# Minibinder variants against an ABM domain-containing protein

The target is an ABM domain-containing protein from Bacillales.

Target sequence: MSALITMALYQPHEGKEEQLNEVLRNHIKTLEAENLITSREPIRARAANGTVIEIFEWRSEQAKDAAHESPGVMRVWNEIMEIAEIKSLSSLGEANHPFPNFAPYTV

Starting binder: LGLFANPDLDLEGLSDDEAFDAVRQAYMYVASNGVSLREVFRRRGIAPQHDRLLRRVRRSARLRRAVRRRFGRSDSPVTQAFVRELLGEAQ

A model of the two together, with the target as the first chain:
Amino acid sequence: MSALITMALYQPHEGKEEQLNEVLRNHIKTLEAENLITSREPIRARAANGTVIEIFEWRSEQAKDAAHESPGVMRVWNEIMEIAEIKSLSSLGEANHPFPNFAPYTV
Amino acid sequence: LGLFANPDLDLEGLSDDEAFDAVRQAYMYVASNGVSLREVFRRRGIAPQHDRLLRRVRRSARLRRAVRRRFGRSDSPVTQAFVRELLGEAQ
Repeated sequence: MSALITMALYQPHEGKEEQLNEVLRNHIKTLEAENLITSREPIRARAANGTVIEIFEWRSEQAKDAAHESPGVMRVWNEIMEIAEIKSLSSLGEANHPFPNFAPYTV
Repeated sequence: LGLFANPDLDLEGLSDDEAFDAVRQAYMYVASNGVSLREVFRRRGIAPQHDRLLRRVRRSARLRRAVRRRFGRSDSPVTQAFVRELLGEAQ
């Protein structure tokens, strides 16, 4: 089974920046607790337009699919969707840069 | 409520809140994999549930408005297609 890297993008609704930070404190921990991601250190970054980027490694395609069956994971994802919009990579101005740079983001 | 964990879930019998929760679960799979809503149901082995979810959502004006409010403003082609398929609307 092959691991895979995901880049998840969350643009917080206006005034929800701190709430998104709080919700994301538990996101990776929840995935770890259910043995869905590898021990590779996740990376968090922030784009110029305020979109938060989480980069992490699923153990497998099956682990990624299994996350959708987890009440704990879906609870976190639902909280994110209440306060942020899920964005594509192409929504970022940085997407046109051959060597894009992002600010570090701390939870 | 687990849309994928319960392949025989009675989608048409759900309350509006439960149905919206199912919509969000389906959306996360669409967003996570970049596939159509129909393809989600095919990949998860619950293909018959696709039309049932569509019927349940389309039957409720409140639920259709909630979908448009949550997802309809997206500039993502994947999300736009999800809304169009779910609601049966041309964009």

All structures and binding effects described here come from computed predictions rather than measurements.

## R44M

R44M: keep or toss, binding-wise? Toss; predicted binding worsens. R44, in the binder's second helix, forms a salt bridge with target E69. Methionine still touches that glutamate but cannot balance its charge. Binder R70 and D75 also lose their salt bridges to target E82 and K87, so weaker charge pairing is a plausible cause. The starting design remains the incumbent, the best so far.

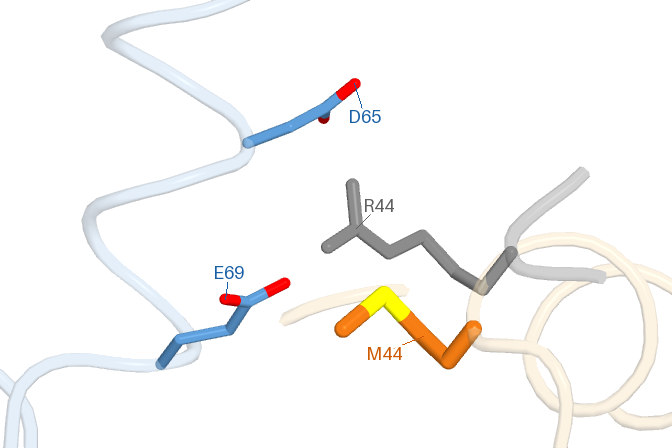
R44M near target D65 and E69, with the old side chain gray, the new one orange and target residues blue. The close-ups each come from a single predicted structure, whose polar contacts are dashed; some don't hold up in repeat predictions, and the text doesn't count them.

## N33Y

Is binding gained or reduced with N33Y? Neither; the prediction is about the same. N33, in the binder's first helix, hydrogen-bonds to target K64. Tyrosine instead lies against target E61 and K64 and hydrogen-bonds to D65. Nearby, target H68 gains hydrogen bonds but loses contact with binder F4. These exchanges seem to cancel, and N33 stays.

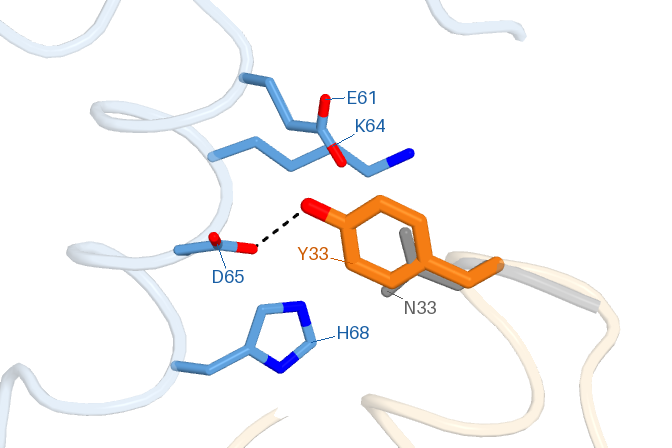
N33Y beside target E61, K64, D65 and H68.

## S32E

Is this binder improved by S32E? It appears not; modelled binding hardly changes. The small serine in the first helix only grazes target K64 and H68. Glutamate reaches farther, resting against K64 and hydrogen-bonding to H68, yet the added contact brings no clear benefit. The mutation is not carried forward.

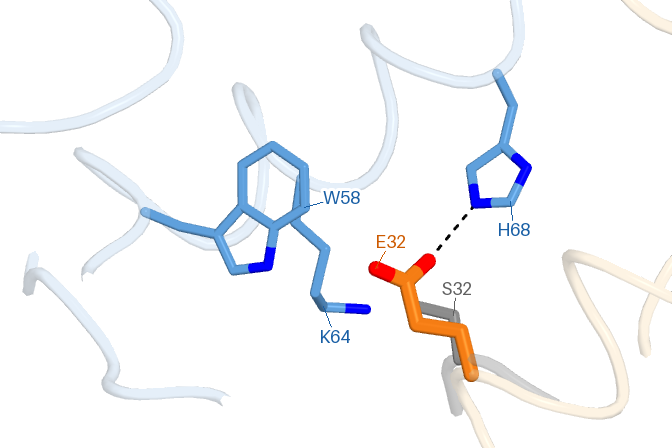
S32E with target W58, K64 and H68.

## S32Q

S32Q: keep or toss? Keep; predicted binding improves. Glutamine hydrogen-bonds to target H68 and leans on target W77, neither of which serine does. Binder M28 also meets H68, and binder R44 settles against target D65.

Glutamate makes a bond to H68 too, so that bond alone cannot explain the gain. A neutral amide may sit more comfortably than a charge beside the aromatic W77. This variant becomes the incumbent.

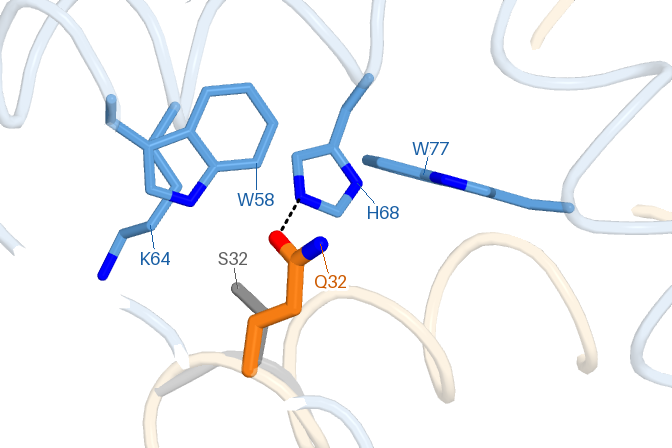
S32Q among target W58, K64, H68 and W77.

## R24E + Y29L + A31M

Is binding gained or reduced with R24E + Y29L + A31M? Greatly reduced, the prediction says. All three lie in the first helix. In the incumbent, R24 touches target M81 and pairs with target E82, Y29 lies against target D65 and H68 while hydrogen-bonding to D65, and A31 just brushes target I86.

The variant has no reliable bound structure. Repulsion from E82, loss of the tyrosine's ring and hydroxyl, or crowding near I86 could each contribute, and the set is dropped.

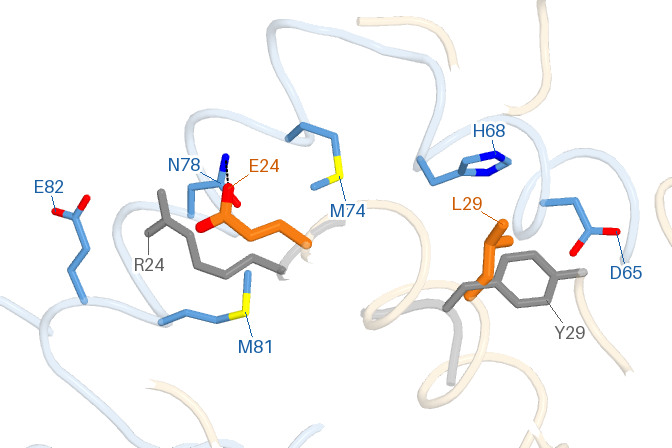
R24E + Y29L with target D65, H68, M81 and E82.

## R24S + Y27W + Y29F

Is the binder improved by R24S + Y27W + Y29F? It appears not; computed binding worsens. Along the first helix, S24 retains contact with target M81 but gives up the salt bridge to target E82. W27 spans target M81 and I86, where tyrosine meets only I86. F29 still lies against target D65 and H68 but lacks the hydroxyl that bonds to D65.

Binder Q32 and R44 also lose contact with target W77 and D65, respectively. No single mutation can take the blame, and the incumbent stands.

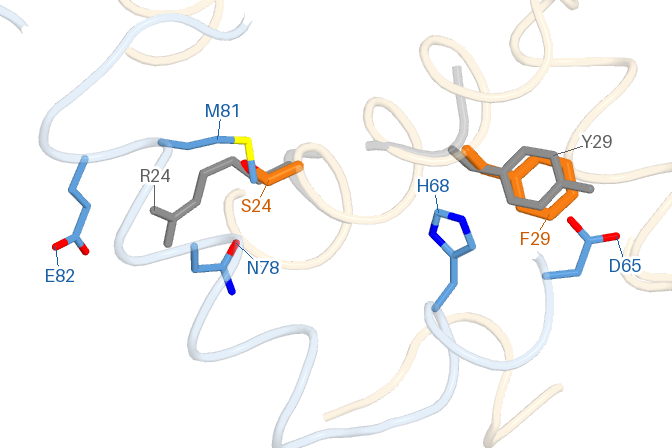
Y29F + R24S with target D65, H68, M81 and E82.

## D75A

D75A: keep or toss, binding-wise? Either; predicted binding is essentially unaffected. D75, in a binder loop, forms a salt bridge with target K87, whereas alanine makes no lasting contact. The bridge seems to contribute little, as often happens when water competes for the charges. The incumbent retains D75.

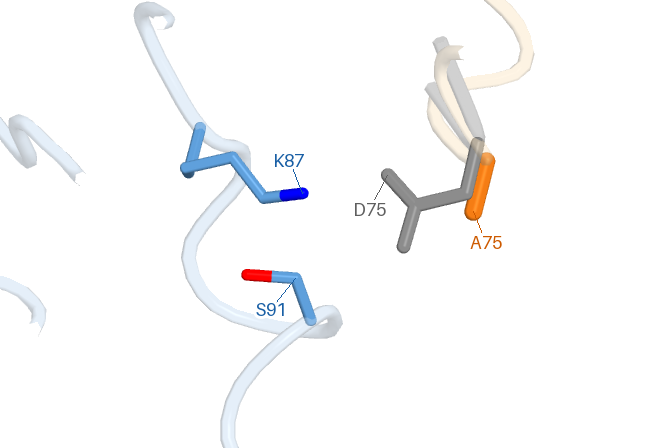
D75A near target K87 and S91.

## N33G

Is binding gained or reduced with N33G? Sharply reduced in the prediction. Glycine has no side chain to hydrogen-bond with target K64, and the binder can no longer be placed on the target with confidence. Since tyrosine is tolerated here without that particular bond, the likelier trouble is losing side-chain contact altogether, or glycine's tendency to loosen a helix. N33 stays.

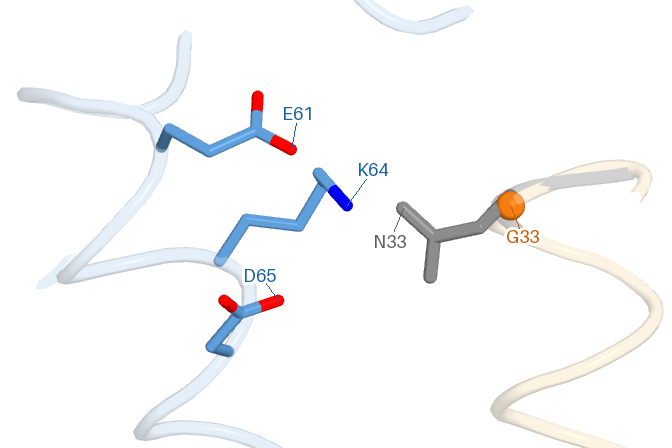
N33G beside target E61, K64 and D65.

## R24Y

Does R24Y improve the binder? It appears not; modelled binding weakens. Tyrosine preserves this first-helix position's contact with target M81 but cannot form arginine's salt bridge to target E82. Binder M28 also parts from target H68. A rigid ring may fit here less well than a long, flexible chain, and the incumbent is unchanged.

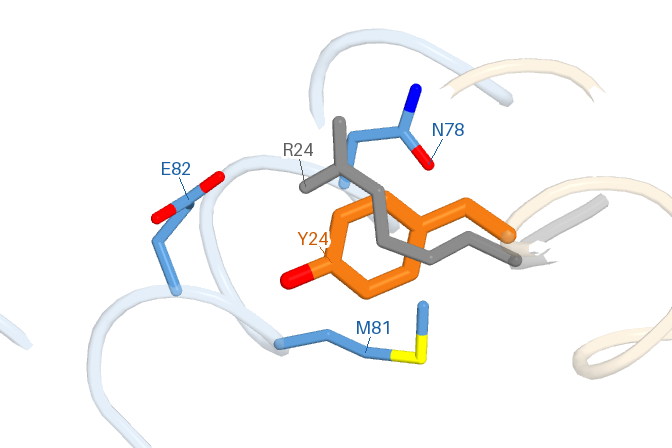
R24Y with target N78, M81 and E82.

## R24Q

R24Q: keep or toss? Either; expected binding is about level. Like tyrosine, glutamine touches target M81, forfeits the bridge to target E82 and costs binder M28 its contact with target H68. The bridge therefore looks dispensable. The contacts do not explain why tyrosine fares worse, though flexibility may matter. With nothing gained, R24 remains.

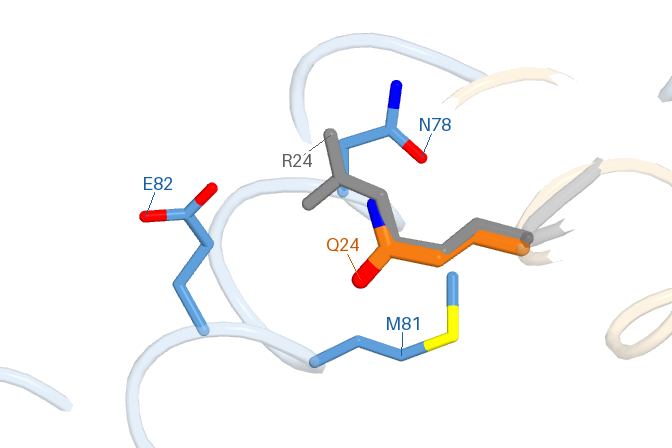
R24Q with target N78, M81 and E82.

## F4E + M28H + Q32R

Is binding gained or reduced with F4E + M28H + Q32R? Predicted binding is heavily reduced. In the incumbent, loop residue F4 and first-helix residues M28 and Q32 all meet target H68. M28 also covers target W77 and M81, with Q32 joining it at W77.

No trustworthy complex emerges for the variant. Charged or more polar replacements probably suit this largely nonpolar patch poorly, but their effects cannot be separated. None is kept.

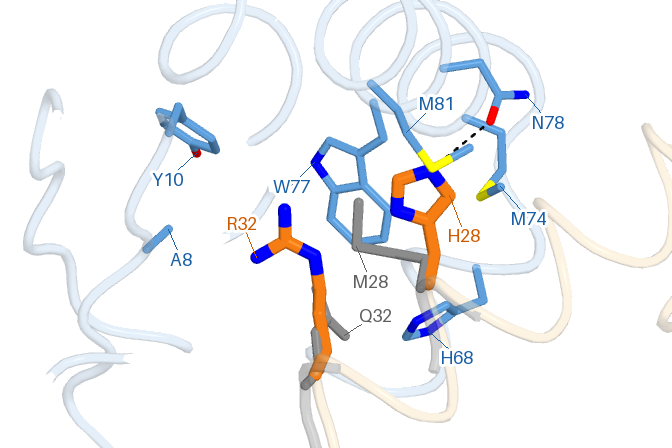
M28H + Q32R amid target residues including H68, M74, W77 and M81.

## R44M + S76E

Is this binder improved by R44M + S76E? It appears so; computed binding strengthens. In a binder loop, S76 only skims target S88. Glutamate extends along the target's loop, forming a salt bridge with K87 and hydrogen bonds to both the side chain and backbone of S88. In the second helix, M44 surrenders arginine's bridges to target D65 and E69 and scarcely reaches E69.

R44M alone is unfavorable in the starting design, which suggests that E76 supplies the gain, although S76E is not tested by itself. Both mutations enter the new incumbent.

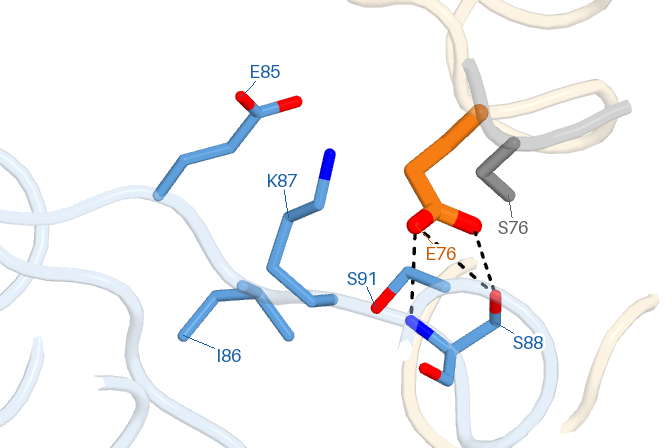
S76E alongside target E85, I86, K87, S88 and S91.

## Q32W

Q32W: keep or toss, binding-wise? Either; the prediction barely moves. In this incumbent, Q32 only lightly touches target W58, K64, H68 and W77. Tryptophan nestles among target T6, A8, F56, W58 and W77, showing room for a large ring. However, binder F4, Q25 and Y27 lose contacts with target E69, H68 and M81, respectively, which may offset the better filling. Q32 stays.

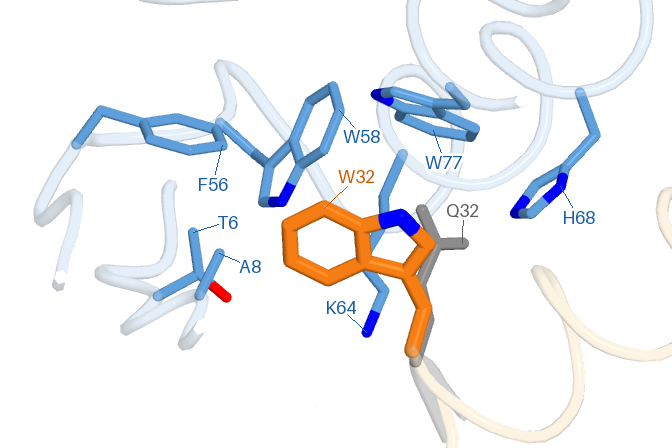
Q32W among target T6, A8, F56, W58 and W77.

## M28D

Is binding gained or reduced with M28D? Reduced by a wide margin, as modelled. M28 projects from the first helix onto target W77 and M81, and with aspartate there is no dependable bound arrangement. The shorter, charged side chain would presumably lose that hydrophobic contact and be costly to bury. The incumbent keeps its methionine.

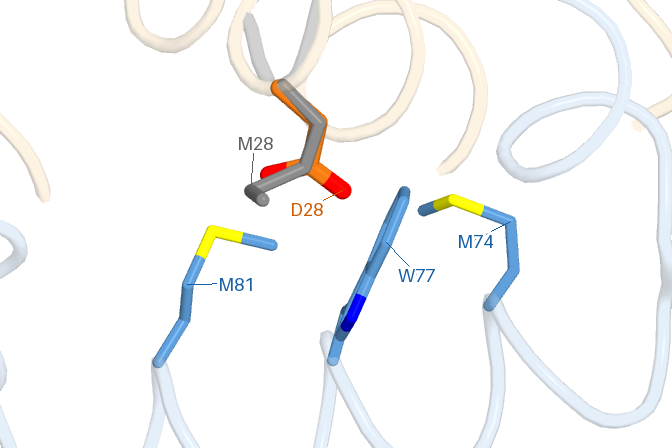
M28D, laid onto the incumbent's pose, with target M74, W77 and M81.

## V40A + I46V + R69E

Is the binder improved by V40A + I46V + R69E? It appears so; predicted binding is better. These positions lie in the binder's second, third and fourth helices, and none holds a persistent target contact before or after.

Elsewhere, binder M28, Q32 and M44 gain contact with target H68, K64 and D65, respectively, while binder F4 leaves target E69 and binder Q25 loses its bond to the H68 backbone. Altered helix packing or overall charge might be responsible, but the contacts offer no direct explanation. All three mutations pass into the incumbent.

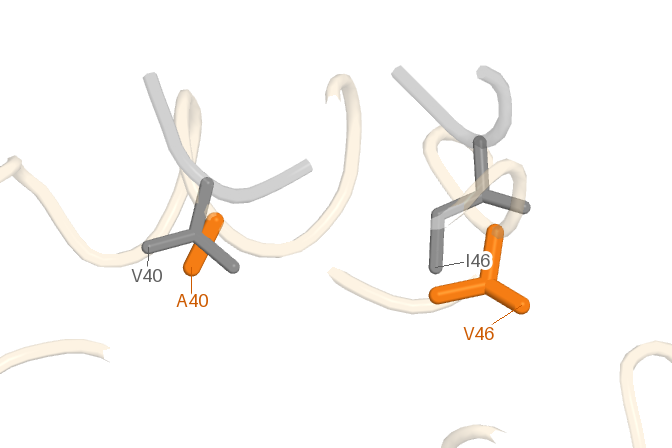
V40A + I46V, with no target residue near enough to be drawn.

## Q32T + R70S + S74M

Q32T + R70S + S74M: keep or toss? Toss; expected binding falls steeply. The shorter, branched T32 loses glutamine's contact with target K64 and its hydrogen bond to target H68. In the fourth helix, S70 cannot replace arginine's salt bridge to target E82. In the following loop, M74 rests on target E85 without serine's hydrogen bond. These polar losses may add up, but their shares are unknown. The incumbent stands.

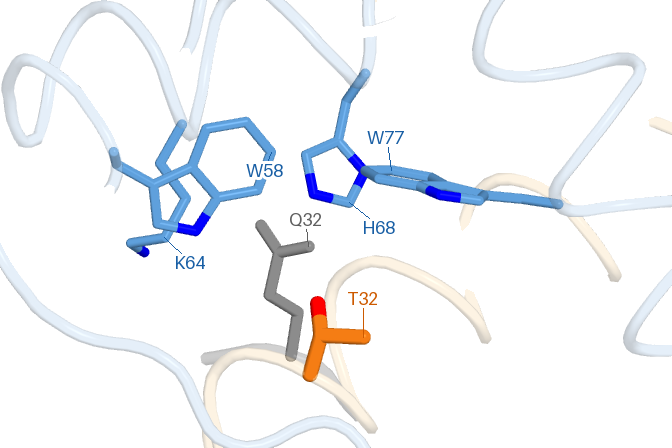
Q32T with target W58, K64, H68 and W77.

## S32Q + V40A + R44M + I46V + R69E + S76E

The best design of the series carries these six mutations. Its predicted binding is far better than the starting design's, and its interface is modelled with confidence.

Final binder: LGLFANPDLDLEGLSDDEAFDAVRQAYMYVAQNGVSLREAFRRMGVAPQHDRLLRRVRRSARLRRAVRERFGRSDEPVTQAFVRELLGEAQ

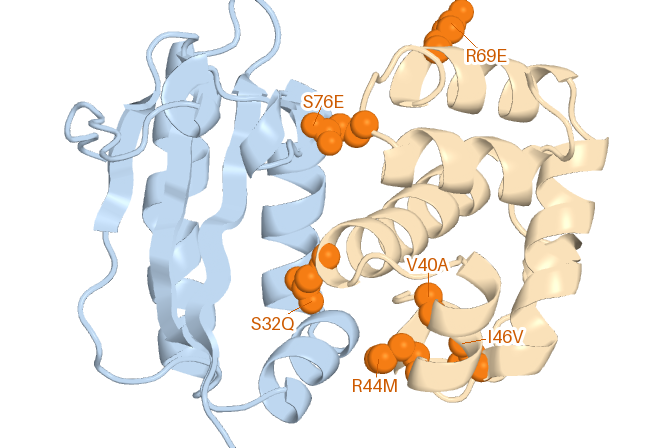
The whole final complex, with the target pale blue, the binder pale orange and side chains that differ from the start as orange spheres.

## What this target wants from a binder

The predictions favor a first helix with a hydrophobic center and polar neighbors. Binder M28 lies against target H68, W77 and M81, flanked by Y27 on M81 and Y29 on H68, with the Y29 hydroxyl reaching target D65. At binder position 32, glutamine is preferred to serine, tryptophan does about as well as glutamine, and glutamate is no better than serine. Position 33 accepts asparagine or tyrosine, both of which engage target K64.

Farther out, the favored design places binder E76 against target K87 and S88, and retains binder R70 and S74 as polar partners for target E82 and E85, though these positions are tested only in combinations. Salt bridges vary in value: binder D75 can become alanine and R24 glutamine at little predicted cost, whereas position 44, changed alone, prefers arginine to methionine.

The predictions argue most strongly against aspartate at binder position 28 and glycine at 33, and more moderately against tyrosine at 24. They also disfavor combinations that replace several of the contacting residues in and around the first helix at once.